Designing a minibinder against a SipL SPOCS domain-containing protein

Target sequence: MSNPIMLSNTIRMSDNKIKAKDLVLTGKVFFESEDFVLRGVKINFRYDGGKKTDIIDSISYSCVDPLTFNSVTFKVNTTKPVIEQDTIDKATEAIHLNIPIDEAIIKIYKLEFGMVFLSITVPFVKLSEN

Starting binder, 68 residues: SDEEVERLLREWMELFRRFAAGESSPESFRRQSRAAERLLELADTDENALEALIRVAKAQMRAGFPFQ

Predicted structure:
């Protein structure tokens, strides 16, 4: 197959035809913000045969988009959070994350309950400076 | 086809609108899911179906259903 499949926006191609499960969307399809209010952090452990291991798979950051007030979770495939949940819990002022939305990868990972479920992975997150 | 994609999207949007308004049932969830599944199948070869799925995702985000 010599011709790439071209789409009108920021969708990345896999194989020589688009498969819905292989569909990859960039963050600019969904977000205009690059600065998000941080609400929580979660360490995701790898499960093997349904059992939780001690291996850290990724870190998830629960955020609020300040333009829309919608909740959004960003996943980073690293093993150490940039901030601990305890620090977030004790904060007296809003904590903000800068998210490299241009590098965000959005995938459809399942269809359930009449809805499409999306995951968002970014290469890193950064605490915003005042 | 464009007509099939448009019909599926309209059906999904109507069912989702009713869900967001608290007017849902197990049957409506099944129909909503089947419409989304059909769009996903068509998106393999139909750009309009892919665009419809993006619109589905945007509608969910606008209504406050977070990414998982």
């Amino acid at each position: 197959m010599s011709n790439p499949i071209m789409l009108s926006n920021t969708i990345r191609m896999s194989d020589n035809k688009i498969k819905a499960k292989d569909l990859v969307l960039t963050g600019k399809v969904f977000f205009e913000s690059e600065d998000f209010v941080l609400r929580g952090v979660k360490i995701n452990f790898r499960y093997d045969g349904g059992k939780k291991t001690d291996i850290i798979d990724s870190i998830s950051y629960s955020c609020v988009d300040p333009l829309t007030f919608n909740s959004v979770t960003f996943k980073v495939n690293t093993t150490k959070p940039v901030i601990e949940q305890d620090t977030i819990d004790k904060a007296t002022e809003a904590i903000h994350l800068n998210i490299p939305i241009d590098e965000a990868i959005i995938k459809i990972y399942k269809l359930e309950f009449g809805m499409v479920f999306l995951s968002i992975t970014v290469p890193f997150v950064k605490l915003s400076e005042n | 086809s464009d007509e099939e994609v448009e019909r599926l999207l309209r059906e999904w949007m109507e069912l989702f609108r009713r869900f967001a308004a608290g007017e849902s049932s197990p049957e409506s969830f099944r129909r909503q899911s089947r419409a989304a599944e059909r769009l996903l199948e068509l998106a393999d070869t139909d750009e309009n179906a892919l665009e419809a799925l993006i619109r589905v995702a945007k509608a969910q985000m606008r209504a406050g259903f977070p990414f998982q």

The site combines the target's helical residues A20, V29 and F30, strands carrying N70 to T73, I108 and V116 to L118, and loops that include L7, L23, F113 and G114. The starting binder meets it with three helices and a tail. Helices 1 and 2 lie near the target's turn around G114, helix 3 covers its V29, F30 and V116, and the tail reaches its strands.

Every structure and effect on binding described here comes from computation, not experiment. Each mutant is compared with the parent, the best design up to that point.

Mutant 1. W12N with Q60I draws a predicted verdict of loss. In the parent, W12 on helix 1 hydrogen-bonds to the backbone of target G114, and Q60 on helix 3 to that of target V116. The mutant cannot be placed reliably. Isoleucine has no side-chain hydrogen-bonding group and asparagine is much shorter than tryptophan, so both links may be gone. The parent stays.

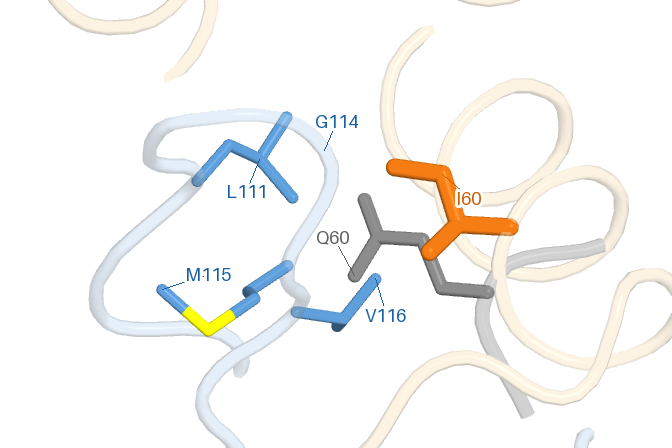
Q60I beside target G114, M115 and V116, with the old side chain gray, the new one orange and target residues blue. Here and below, any dashes link polar atoms that lie close in one sampled model; the discussion ignores those that don't recur across predictions.

Mutant 2. The S33D and Q68N variant is predicted to bind far better. On helix 2, S33 only grazes target G114, whereas D33 hydrogen-bonds to its backbone, lies against target F113 and forms a salt bridge with target K110. In the tail, N68 exchanges the glutamine's contacts with target Y109 and L118 for one with target T73. The aspartate's new polar links are a plausible cause, but the whole binder also shifts. This becomes the parent.

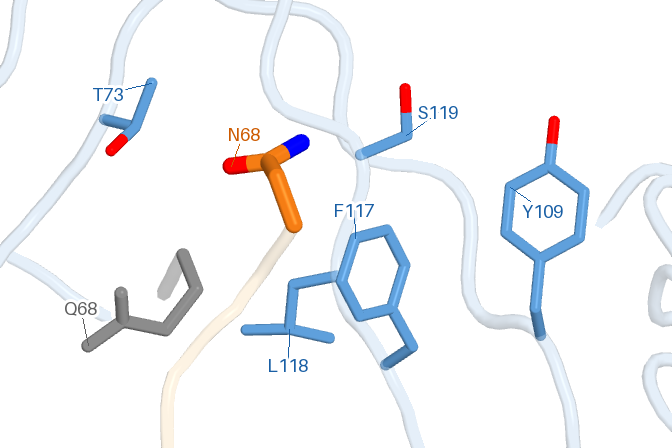
Q68N among target T73, Y109, F117 and L118.

Mutant 3. According to the structural model, Q32M with D44Q increases binding. Both sit on helix 2. Q32 rests on target G114, while M32 only brushes that turn, and position 44 stays at the fringe near target K21. These sparse contacts do not explain the improvement. Both edits are carried forward.

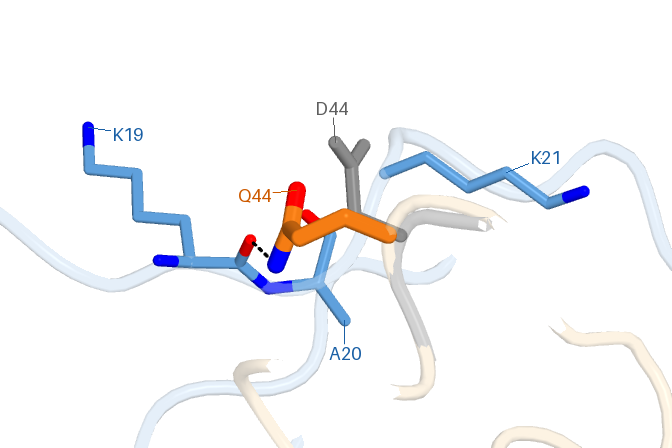
D44Q near target K19, A20 and K21, with the old binder laid onto the new pose.

Mutant 4. Should D33T and M61R be adopted, the target is expected to be held more weakly. T33 keeps the hydrogen bond to target G114 but loses the one to target F113 and the salt bridge. On helix 3, R61 bonds to the backbone of target F30 but gives up methionine's contact with target F31, and the binder moves. Removing one charge or placing another beside aromatic rings could each be costly. Neither edit is kept.

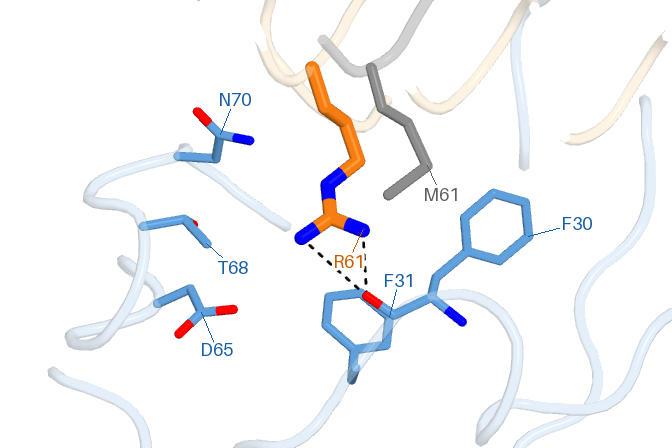
M61R beside target F30, F31 and N70.

Mutant 5. For Q44K with F67T, the predicted verdict is a loss. Position 44 remains peripheral. In the tail, F67 lies against target F31, N70, V72 and L118; T67 keeps the backbone pairing with L118 but touches none of the other three. Threonine is probably too small to fill this largely hydrophobic patch, and the parent stands.

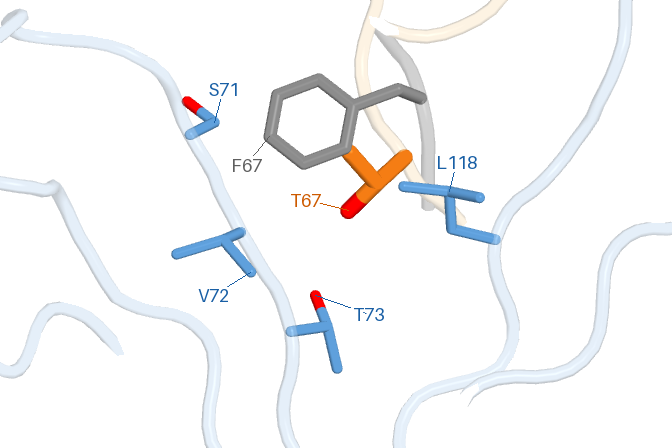
F67T near target V72 and L118, with the old binder laid onto the new pose.

Mutant 6. The E41L and K58I variant probably binds worse, by prediction. On helix 2, E41 rests against target I18, which L41 hardly reaches. On helix 3, I58 still meets target F30 but lacks the lysine's hydrogen bond to the backbone of target V29. Lysine may suit this spot because it pairs a greasy stem with a polar tip. Both edits are dropped.

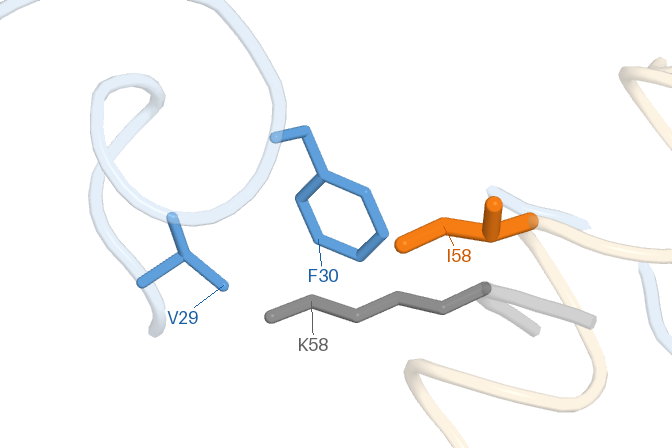
K58I next to target V29 and F30.

Mutant 7. In the model, A57I with F65V strengthens binding. A57 on helix 3 touches target F30 and L118; isoleucine keeps both and adds target I108 and V116, apparently filling spare hydrophobic space. In the tail, F65 skims target L7, while V65 settles on target M115. The binder shifts and D33 loses its salt bridge, so that bridge seems dispensable. This is the new parent.

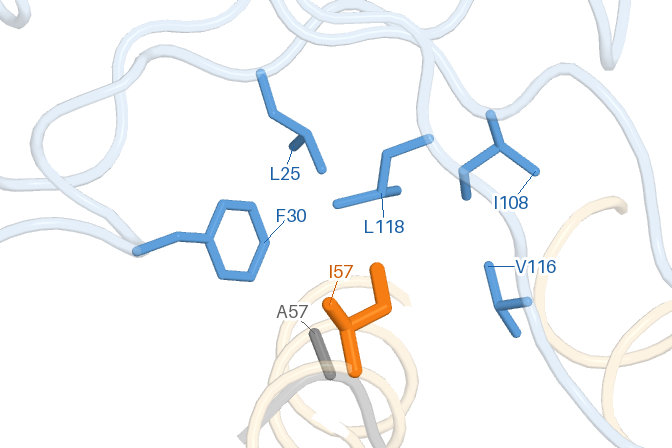
A57I among target F30, I108, V116 and L118, with the old binder laid onto the new pose.

Mutant 8. With E47R and M61F, the predicted hold on the target is far weaker. Position 47 on helix 3 goes from no stable contact to a glancing one with target I5. F61 has the same partners as M61, target F30, F31 and N70, but binder F67 and N68 each lose a contact. A rigid ring may disturb the nearby tail, though the contacts hardly account for so large a drop. The parent is retained.

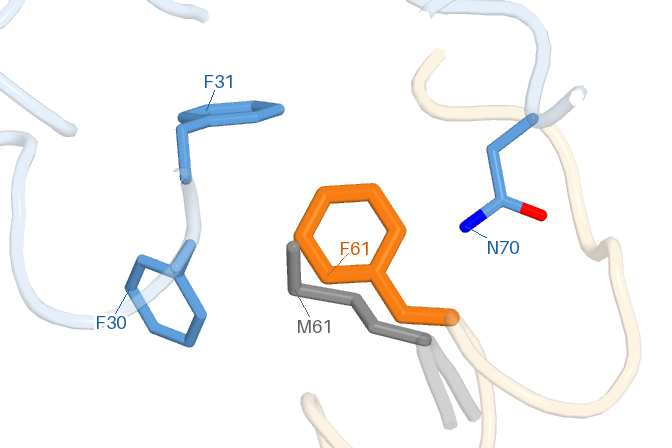
M61F against target F30, F31 and N70.

Mutant 9. E37F with L40I earns a predicted verdict of neutral. On helix 2, F37 adds target I18 to the glutamate's contact with target L111. I40 keeps target I108 but trades the leucine's A20 and L23 contacts for L111. The gains and losses may cancel, and the parent stays.

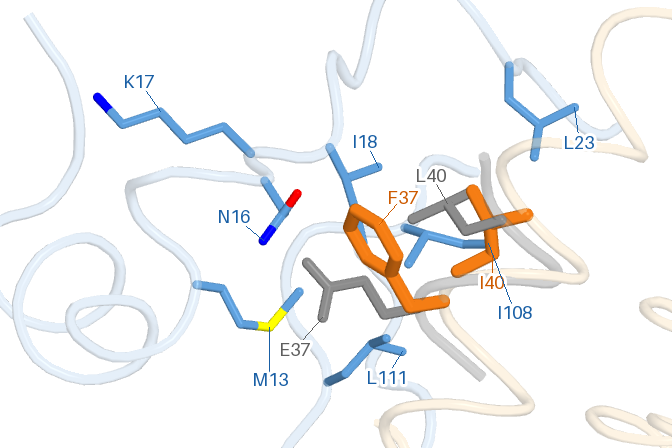
L40I and E37F near target I18, L23, I108 and L111.

Mutant 10. The M32E and K58P variant is expected to bind far worse. E32 loses methionine's contact with target G114. P58 still touches target F30 but loses target V29, hydrogen bond included. Proline also lacks the amide hydrogen that a helix needs, so it may distort helix 3. The binder shifts, pulling its F16 and F19 off target M115. Neither edit goes forward.

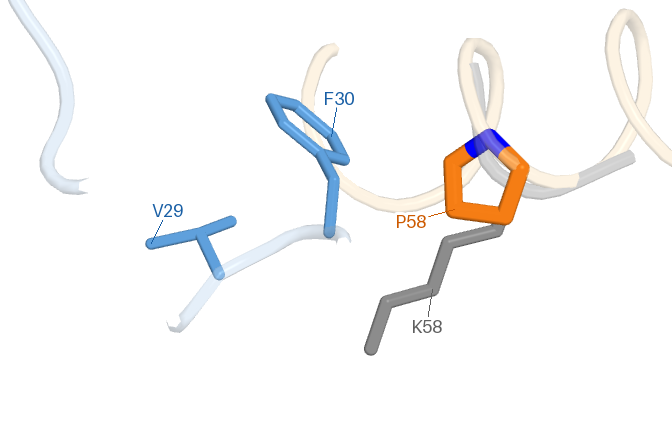
K58P beside target V29 and F30.

Mutant 11. The model has F29L with F67W sharply decreasing binding. L29 on helix 2 still meets target F113, and W67 keeps all of the phenylalanine's partners. Elsewhere, binder D33 regains its salt bridge while M32 leaves target G114. A smaller side chain at 29 or a bulkier one at 67 may fit poorly, but the contacts leave the cause unclear. The parent stands.

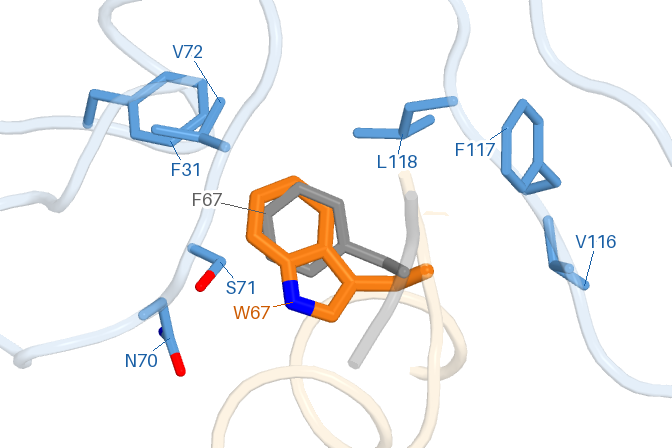
F67W among target F31, N70, V72 and L118.

Mutant 12. Adopting F19L and L40F would loosen the predicted hold. F19 on helix 1 lies against target M115, which L19 no longer holds. F40 gives up target L23 but gains target Y109, K110 and V116 as the binder moves. More contacts need not mean a better fit: the ring may displace helix 2, or the lost M115 contact may dominate. Both edits are discarded.

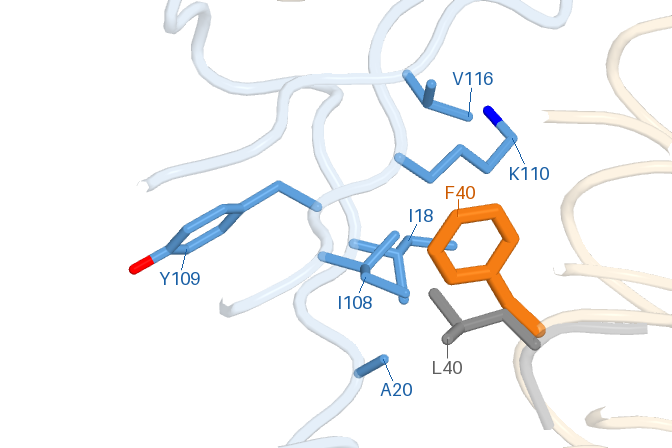
L40F near target A20, I108, Y109 and K110, with the old binder laid onto the new pose.

Mutant 13. For L40V with V65I, the computed verdict is neutral. V40 withdraws from target A20 and L23 and scarcely reaches target I108, while I65 rests on target M115 just as valine does. Together with mutant 9, this suggests that position 40 tolerates several aliphatic side chains. The parent is unchanged.

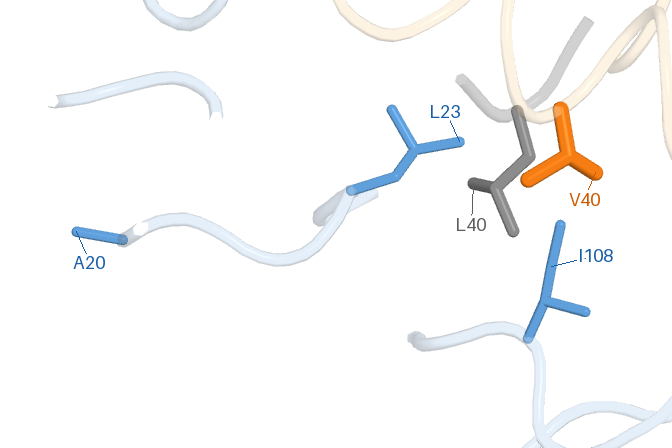
L40V facing target A20, L23 and I108.

Mutant 14. The D33T and Q44P variant is predicted to bind far worse. In the parent, D33 hydrogen-bonds to the backbone of target F113 and G114, and Q44 touches target I18. No dependable arrangement emerges for the mutant. D33T also appears in the milder loss of mutant 4, so proline in helix 2 may add damage, although the parents differ. The edits are dropped.

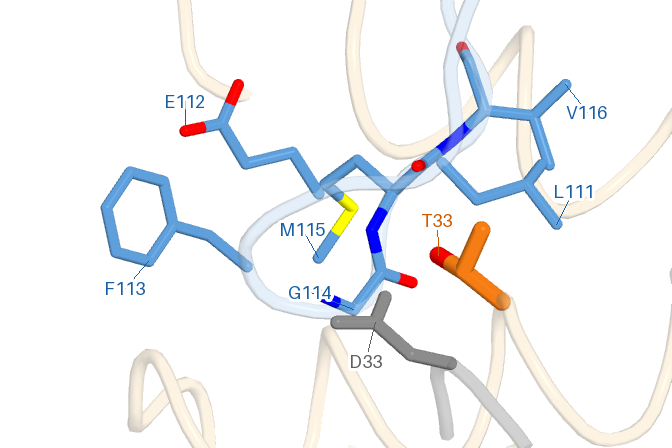
D33T by target E112, F113 and G114, with the variant laid onto the earlier design's pose.

Mutant 15. According to the model, D33I with F67W greatly reduces binding. I33 lies against target F113 and G114, but its side chain cannot replace the aspartate's hydrogen bonds, and binder W12 loses its own bond to G114. W67 exchanges target N70 for I120. Both tryptophan mutants fare badly, which casts suspicion on that edit without isolating it. The parent stays.

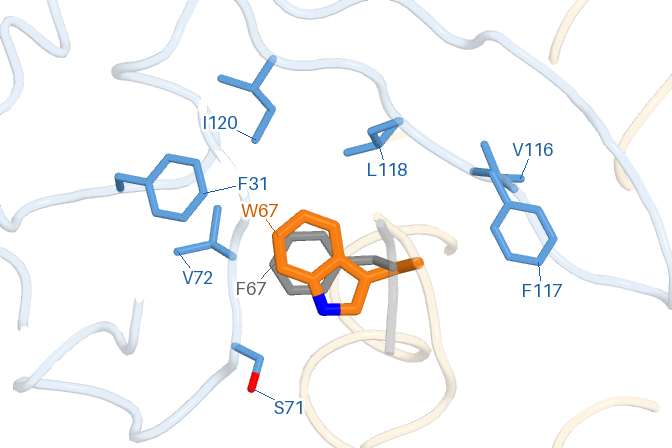
F67W among target F31, V72, L118 and I120.

Mutant 16. Should I57L and G64V be adopted, the expected grip is far weaker. L57 keeps target F30, V116 and L118 but misses target I108, as binder L40 and L53 now do too. G64, in the loop after helix 3, grazes target N70, whereas V64 has no lasting contact. Leucine's shape may fit less well, or valine may resist a backbone turn that glycine allows. Neither is kept.

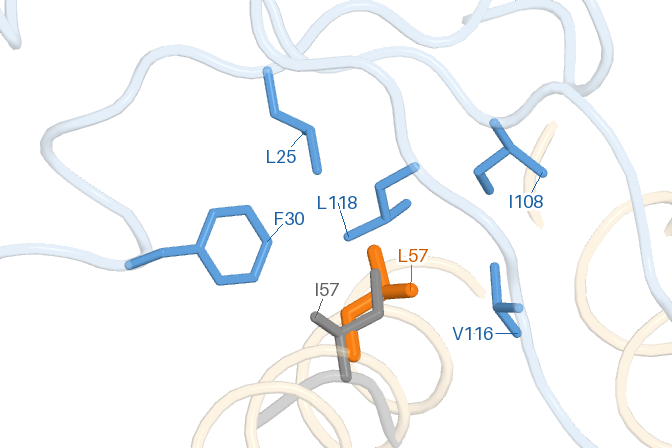
I57L among target F30, I108, V116 and L118.

Mutant 17. E37K with L53R receives a predicted verdict of heavy loss. In the parent, E37 touches target L111, and L53 on helix 3 meets target I108. The mutant's placement is too uncertain to read contacts from. Burying arginine against a hydrophobic strand is a plausible problem, though the charge reversal at 37 may contribute. The parent holds.

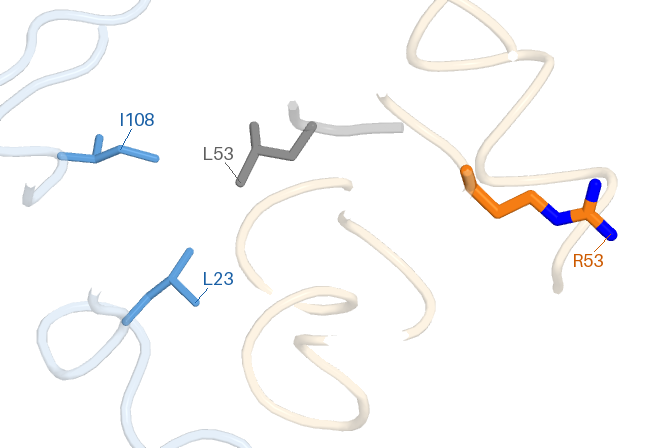
L53R near target L23 and I108, with the variant laid onto the earlier design's pose.

Mutant 18. The E47N and E51R variant probably binds worse, going by the prediction. Neither helix 3 position makes a stable target contact before or after. Farther away, binder D33 recovers its salt bridge but loses its hydrogen bond to target F113. Removing two negative charges and adding a positive one may act indirectly; local contacts offer no explanation. Both edits are set aside.

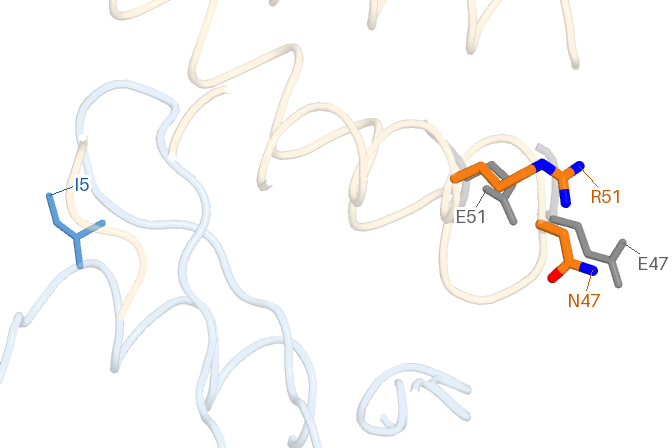
E47N and E51R with target I5.

The best design overall is mutant 7, which carries Q32M, S33D, D44Q, A57I, F65V and Q68N. It is predicted to bind far better than the start, with a confidently modelled interface.

Final binder: SDEEVERLLREWMELFRRFAAGESSPESFRRMDRAAERLLELAQTDENALEALIRVIKAQMRAGVPFN

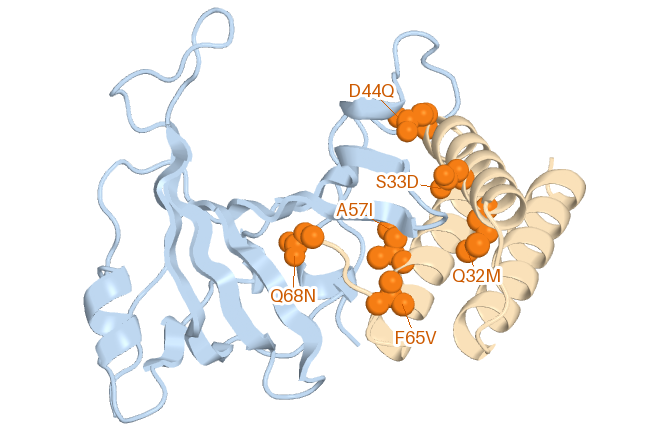
The whole final complex, with the target pale blue, the binder pale orange and side chains that differ from the start as orange spheres.

Because the edits come in pairs, preferences at single positions are inferences. The predictions favor a closely fitted hydrophobic center: binder I57 among target F30, I108, V116 and L118, leucine at 53 against target I108, flexible methionine at 61 beside target F30 and F31, and phenylalanine at 67 against target F31, V72 and L118. Target M115 is covered by binder F16, F19 and a valine or isoleucine at 65, while binder position 40 accepts leucine, isoleucine or valine.

Around that center, the predictions favor side chains that hydrogen-bond to the target's backbone: binder W12 and D33 at its F113–G114 turn, K58 at its V29, Q60 at its V116 and N68 at its T73. The salt bridge to target K110 appears optional. They disfavor designs that remove those backbone links, put proline in the helices, place arginine at binder position 53 or 61, replace binder G64 with valine, or swap binder F67 for threonine or tryptophan.